Student: The target is a DUF3572 domain-containing protein from Hyphomicrobiales.

Target sequence: MPIKDRSSDRTPARVRAAADQLAITALSFLARDPERIGRFLADTGIGPGDLRSAASQSGFGAGVLAFLLSDESLLLEFTANEGFRPEDVSRAQDVLNPPFDPDAPAQREF

Starting nanobody: EVQLVESGGGLVQAGGSLRLFCAASGFIFSFSIMAWLRQAPGKRREWVATINSSGNTYYADSVKDRFTISRDNAKNTVSLQMNSLKPEDTAIYFCARVFNFFAGGEGDKAKYWGQGTQVTVSS

Folding the sequences together gives this model.
């Protein structure tokens, strides 16, 4: 009786890479629609001319996913269009948001 | 619109305990990353604890082993159990939704927080 082995692709590096790819897919999805990418830029405080620079920074992918997770109808449209479940996006957000960065400031300014 | 309402603060003697609560609405709470922040008089707001959407928890060194963050996704609430309280824990405590975009980008890390609840620890 053949059983698919789904555990072989769950290495930490593969999990991170999949989350990164999902974030790239999410950004591409937003970028197809000026209203959606405009809302993302407004919500994050990124100027239109700064998007390429921001995209190269650590934490950017987590931010794209957090934006999607703020709007249920947008999230459901993204996941239906791209073949994901909403839980996949939430899990990817957790993966891309590391708990402790040893190089981060000891105290965040909010 | 996003709303976060903190409660449970008060006056307590050193060594005592308090439990803070945060009621959340206006977003998909079960998918959120939530945090507690605090601001002591004359100081900048500082991070206390975070709970991610999977329920994993993280703490500032100053509160580790004394404070416990938890969430109830059915009630859209985040809680902070604070034990062994010290006068240094005196602050306004804020519940926040985390957007961890940019290292060093102060306006993008936590977009939403409540009005806060006062915790005062007497010596």
């Amino acid at each position: 009786m053949p059983i698919k082995d789904r555990s072989s692709d769950r290495t930490p590096a593969r999990v991170r890479a999949a989350a990164d790819q999902l974030a790239i897919t999410a950004l591409s999805f937003l970028a197809r629609d000026p209203e959606r990418i405009g809302r993302f830029l407004a919500d994050t405080g990124i100027g239109p001319g700064d998007l390429r620079s921001a995209a190269s920074q650590s934490g950017f992918g987590a931010g794209v996913l957090a934006f999607l997770l703020s709007d249920e109808s947008l999230l459901l449209e993204f996941t239906a269009n791209e073949g994901f479940r909403p839980e996949d996006v939430s899990r990817a957000q957790d993966v891309l948001n590391p708990p402790f960065d040893p190089d981060a400031p000891a105290q965040r300014e909010f | 619109e996003v709303q976060l309402v903190e409660s449970g603060g008060g006056l307590v003697q050193a060594g005592g305990s308090l439990r803070l609560f945060c009621a959340a609405s206006g977003f998909i709470f079960s998918f959120s990353i939530m945090a507690w922040l605090r601001q002591a008089p004359g100081k900048r707001r500082e991070w206390v604890a975070t709970i991610n959407s999977s329920g994993n928890t993280y703490y500032a060194d100053s509160v580790k082993d004394r404070f416990t963050i938890s969430r109830d996704n059915a009630k859209n609430t985040v809680s902070l159990q604070m034990n062994s309280l010290k006068p240094e824990d005196t602050a306004i405590y804020f519940c926040a939704r985390v957007f961890n975009f940019f290292a060093g980008g102060e306006g993008d890390k936590a977009k939403y927080w409540g009005q806060g609840t006062q915790v005062t620890v007497s010596s």

Tutor: Every structure and binding outcome here is a computer prediction, not a measurement.

Student: Numbering each chain sequentially, what do the binder replacements F101N and Y112F do?

Tutor: In CDR3, Phe101 rests against target Thr44 and Gly63, while Tyr112 has no lasting contact. The predicted effect is negative, with no reliable pose. Losing the ring at 101 may be responsible, but neither change is isolated.

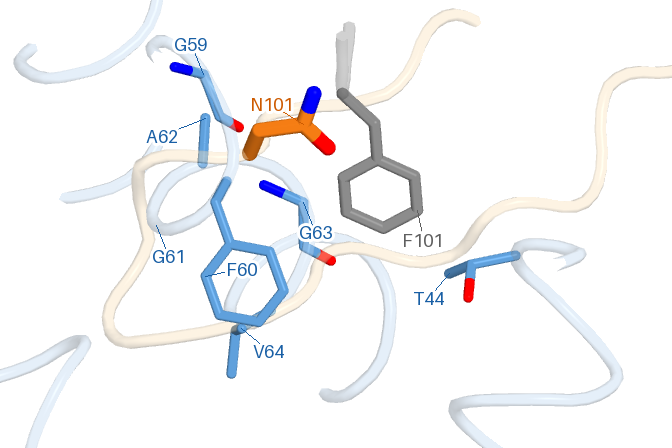
F101N near target Thr44 and Gly63, with the old side chain gray, the new one orange and target residues blue. These views use one predicted model apiece and draw its polar contacts as dashes; only those that persist from model to model count as bonds in the text.

Student: What about F31Y with E106R?

Tutor: Phe31 in CDR1 lies against target Leu69, Leu75, Pro86 and Ser90, its backbone hydrogen-bonding to Gln93. Glu106 in CDR3 grazes target Glu109. Predicted binding is essentially unchanged, so the start remains the current lead. Tyr31 keeps those contacts, and Arg106 forms a salt bridge with Glu109, without evident net benefit.

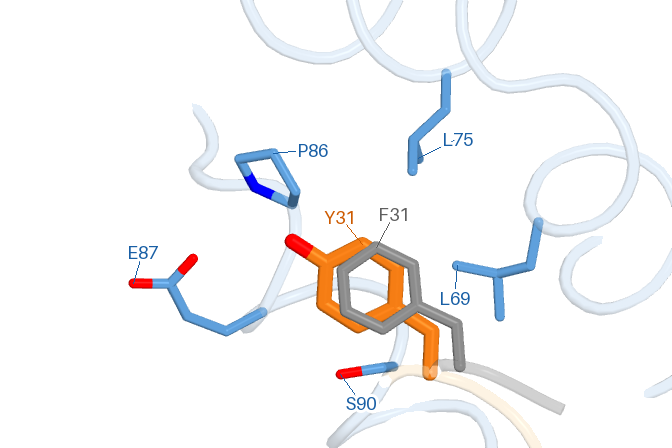
F31Y among target Leu69, Leu75, Pro86 and Ser90.

Student: And S54H with R97D?

Tutor: Ser54 in CDR2 hydrogen-bonds to target Asp94, and Arg97 in CDR3 to target Ser70 and the Ala66 backbone. This mutant is expected to reduce affinity. Its placement is uncertain, but aspartate cannot donate arginine's hydrogen bonds, and histidine may crowd Asp94.

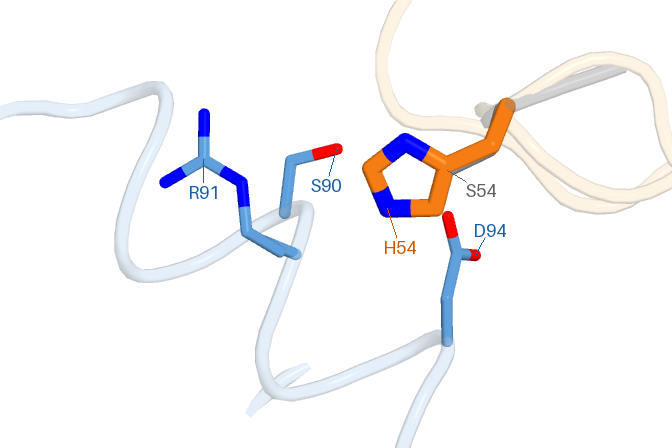
S54H near target Ser90, Arg91 and Asp94.

Student: How do Y58G and A110V fare?

Tutor: Tyr58 in CDR2 touches target Pro99, and Ala110 in CDR3 touches target Phe110. The pair is predicted to boost binding and joins the current lead. Gly58 only brushes target Phe100, while Val110 retains Phe110. Binder Thr50 and Phe99 gain target Phe100 and Phe67 respectively, although binder Asp61 approaches the like-charged target Asp103. Removing tyrosine may let the target loop settle, or valine may pack better.

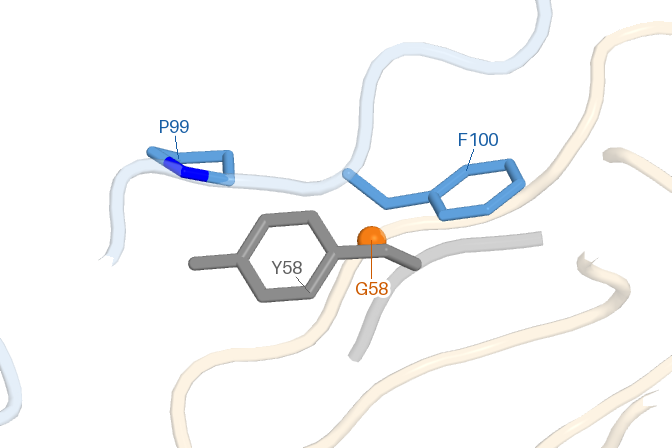
Y58G beside target Pro99 and Phe100.

Student: What happens with F31E and I33T?

Tutor: Phe31 occupies the target's Leu69 and Leu75 patch, and its CDR1 neighbour Ile33 meets target Gln93 and Asn97. The predicted effect is strongly negative, with no dependable pose. A charge against those leucines is probably costly, and threonine offers less nonpolar surface.

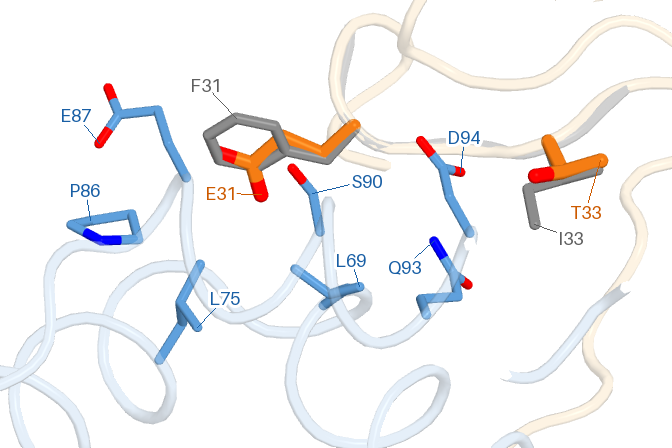
F31E and I33T near target Leu69, Leu75 and Gln93.

Student: And I28V with F99P?

Tutor: Ile28 in CDR1 contacts target Glu72, and Phe99 in CDR3 covers target Ala66 and Phe67. Expected affinity falls sharply. No clear arrangement emerges, though both replacements remove packing surface and proline could distort CDR3.

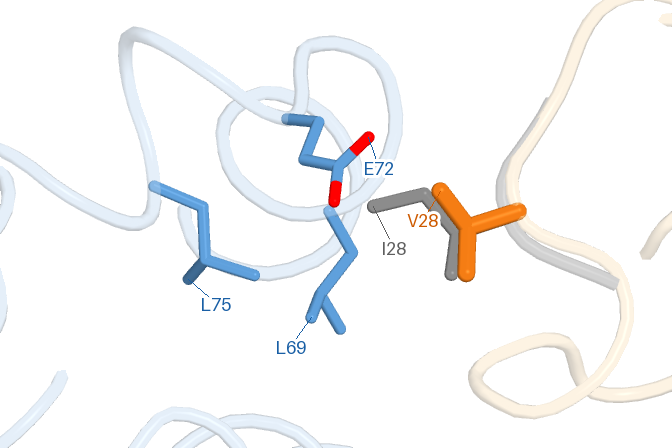
I28V near target Leu69, Glu72 and Leu75.

Student: What about I33H and N100Q?

Tutor: Both original residues touch target Asn97, with Asn100 of CDR3 hydrogen-bonding to it. This mutant is predicted to diminish binding greatly and cannot be placed reliably. Perhaps the site tolerates neither a polar ring nor a longer amide, though either alone could explain it.

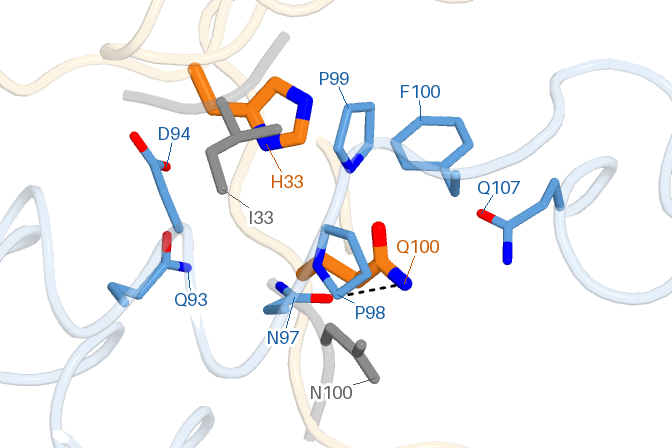
N100Q and I33H around target Gln93 and Asn97.

Student: What does D108W do by itself?

Tutor: Asp108 in CDR3 only skims target Phe110. The replacement is expected to enhance affinity greatly and is carried forward. Trp108 lies against target Asn97 and Phe100, and the binder shifts. Its Arg97 now hydrogen-bonds to the target's Leu69 backbone, and its Phe99 and Phe101 gain target Ser70 and Ala66 respectively. The large ring and new fit apparently outweigh contacts lost by binder Phe31, Ile33 and Phe99.

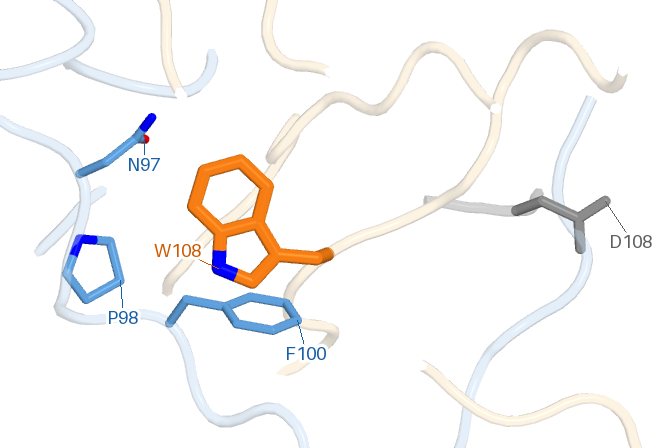
D108W beside target Asn97, Pro98 and Phe100.

Student: And V110R?

Tutor: Val110 now lightly touches target Gln107, Glu109 and Phe110. The predicted effect is strongly negative. Arg110 finds no stable partner, the pose moves, and binder Trp47, Thr50 and Arg97 each lose a contact. The long, charged side chain probably fits poorly despite the nearby glutamate.

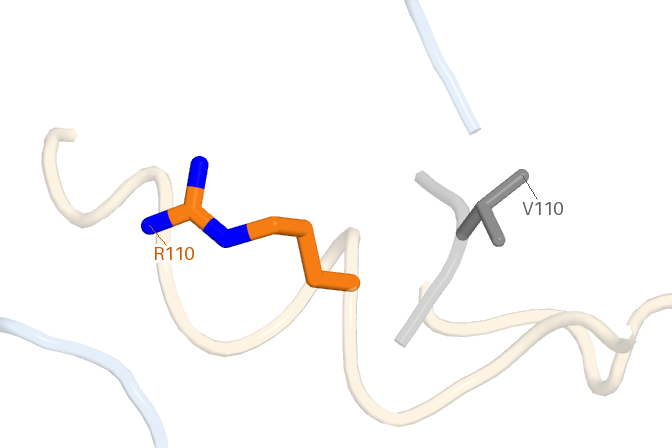
V110R, with no target residue close enough to draw.

Student: How about F102Y with W108T?

Tutor: Phe102 in CDR3 nestles among target Ile46, Ala54, Gln57 and Phe60, while Trp108 covers target Asn97 and Phe100. Predicted binding drops steeply. In a shifted pose, Tyr102 merely grazes target Ser58, Gly59 and Phe60, and Thr108 brushes target Gln107. A new salt bridge from binder Lys111 to target Asp43 seemingly cannot offset the lost packing.

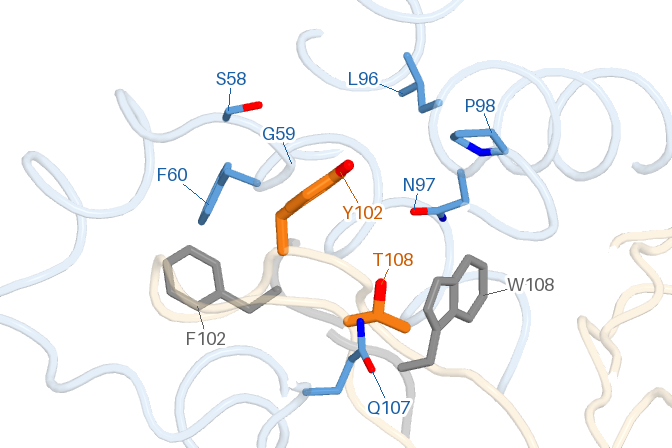
F102Y and W108T near target Phe60, Asn97 and Gln107.

Student: What if F31Y accompanies W108M?

Tutor: Phe31 now contacts target Leu75, Pro86, Glu87 and Ser90, and Trp108 sits as before. This pair is expected to reduce affinity substantially. Tyr31 stays on its patch, but Met108 meets target Pro98 instead, and binder Arg97, Phe99 and Phe102 lose contacts. Since F31Y appeared in a neutral mutant, losing tryptophan is the likelier cause.

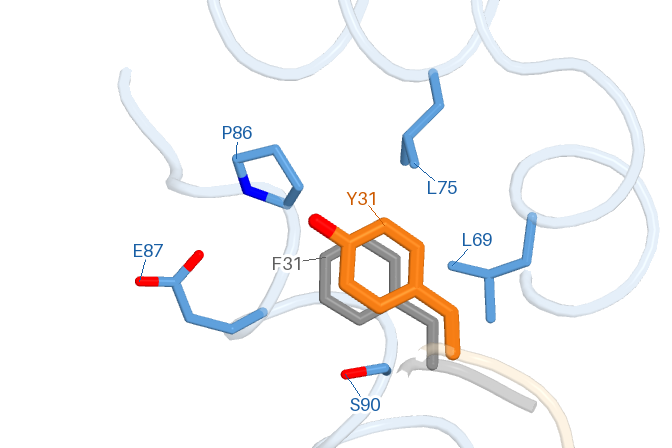
F31Y beside target Leu75, Pro86, Glu87 and Ser90.

Student: And R97K?

Tutor: Arg97 hydrogen-bonds to the backbone of target Leu69. Lysine is predicted to diminish binding severely. It holds no steady contact, and binder Phe102 loses target Ala54 and Gln57. Arginine's reach and hydrogen-bonding geometry seem to matter beyond its charge.

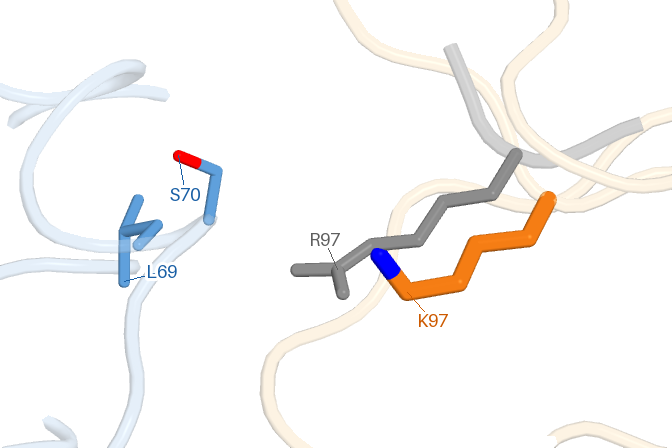
R97K near target Leu69 and Ser70.

Student: What do F101Q and F102N do?

Tutor: Phe101 lies on target Ala66, Phe67 and Ser70, and Phe102 in the patch around target Phe60. The predicted effect is heavily negative, leaving no trustworthy pose. Polar amides presumably cover these largely nonpolar surfaces poorly.

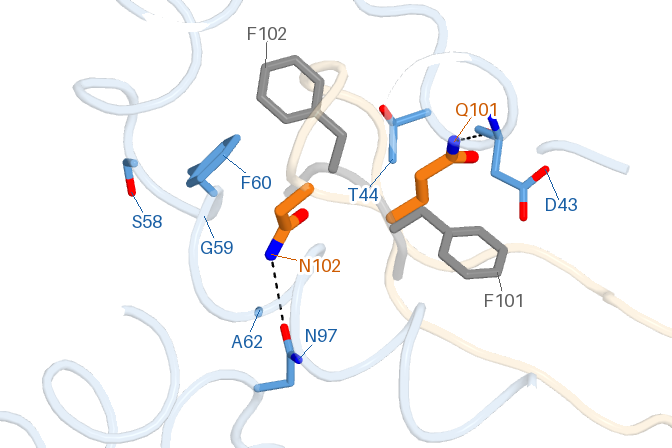
F102N and F101Q near target Thr44, Phe60 and Ala62.

Student: How does S53H fare?

Tutor: Ser53 in CDR2 hydrogen-bonds to target Asp94. Expected affinity is much lower. The pose is unresolved, but histidine may be too bulky where a small hydroxyl fits.

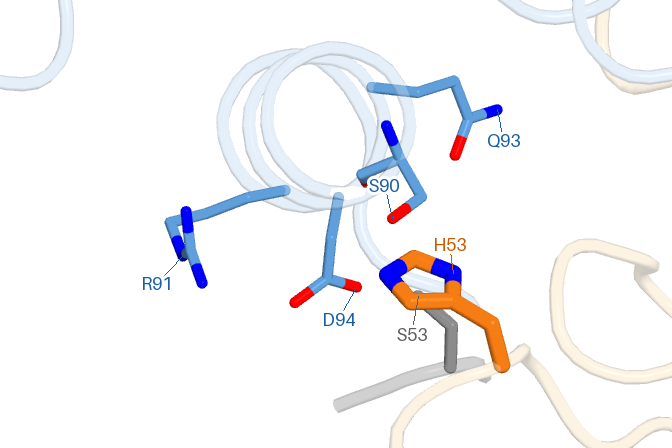
S53H near target Ser90 and Asp94.

Student: And I28K with S54R?

Tutor: Ile28 leans on target Glu72, and Ser54 hydrogen-bonds to target Asp94. Together the replacements are predicted to diminish binding greatly, with no convincing placement. Both put positive charges near acids, so poor fit may outweigh attraction.

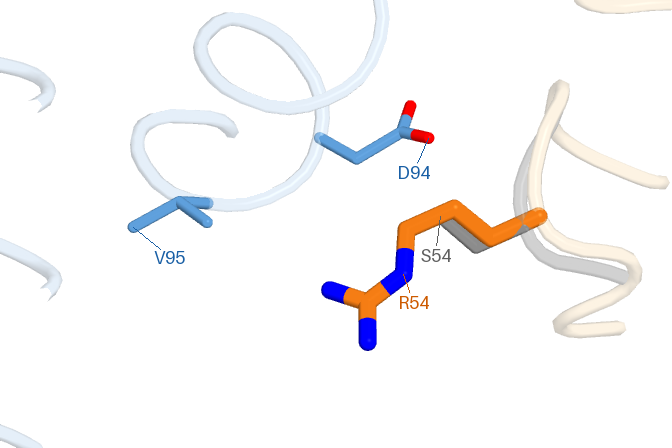
S54R beside target Asp94 and Val95.

Student: What about F31L with F102P?

Tutor: Phe31 still touches target Leu75, Pro86, Glu87 and Ser90, and Phe102 target Ile46, Ala54, Gln57 and Phe60. The predicted effect is strongly positive, making this the current lead. Leu31 trades Leu75 for Leu69, and binder Pro102 meets target Gly59, Ala62 and Pro98. Binder Ser53 gains a hydrogen bond to target Ser90, and binder Arg97 a salt bridge to target Glu72, although Trp108 leaves target Asn97. Proline may shape CDR3 favorably and leucine may fit more snugly, but their contributions cannot be separated.

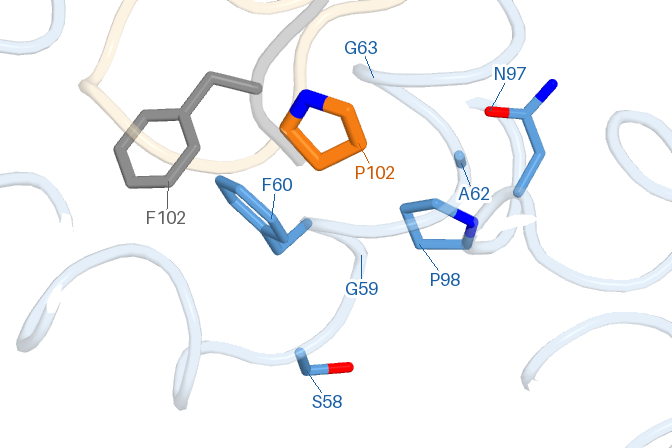
F102P among target Gly59, Ala62 and Pro98.

Student: Which design is best overall?

Tutor: The one carrying F31L, Y58G, F102P, D108W and A110V, predicted to bind far better than the start: EVQLVESGGGLVQAGGSLRLFCAASGFIFSLSIMAWLRQAPGKRREWVATINSSGNTGYADSVKDRFTISRDNAKNTVSLQMNSLKPEDTAIYFCARVFNFPAGGEGWKVKYWGQGTQVTVSS

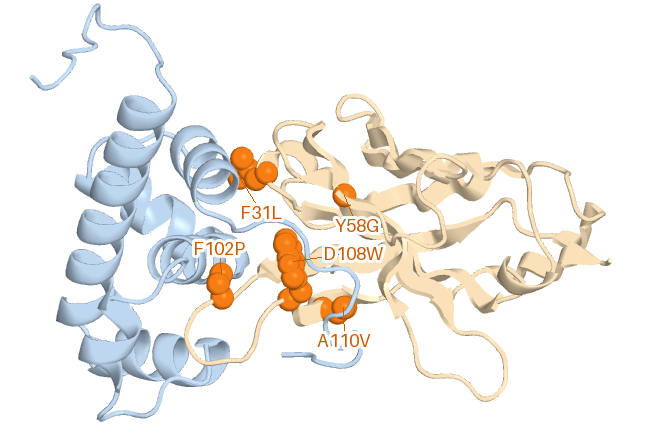
The whole complex, with the target pale blue, the binder pale orange and side chains differing from the start as orange spheres.

Student: What does this target want from a binder?

Tutor: The predictions favor nonpolar CDR1 side chains, with Ile28 on target Glu72 and Leu31 against target Leu69 and Pro86. In CDR2, they favor small hydrogen-bonding serines at 53 and 54, facing target Asp94.

In CDR3, they favor Arg97 reaching target Leu69 and Glu72, aromatic Phe99 and Phe101 over the target helix around Ala66, and Asn100 bonding to target Asn97. Binder Pro102, Gly58 and Val110 are supported only within pairs, as is Leu31. Tryptophan is preferred at 108, although the final contacts do not explain why.

They disfavor lysine at 97, histidine at 53 and arginine at 110. Paired replacements also argue against bulk at 54, proline at 99, charges at 28 or 31, and polar amides at 101 and 102.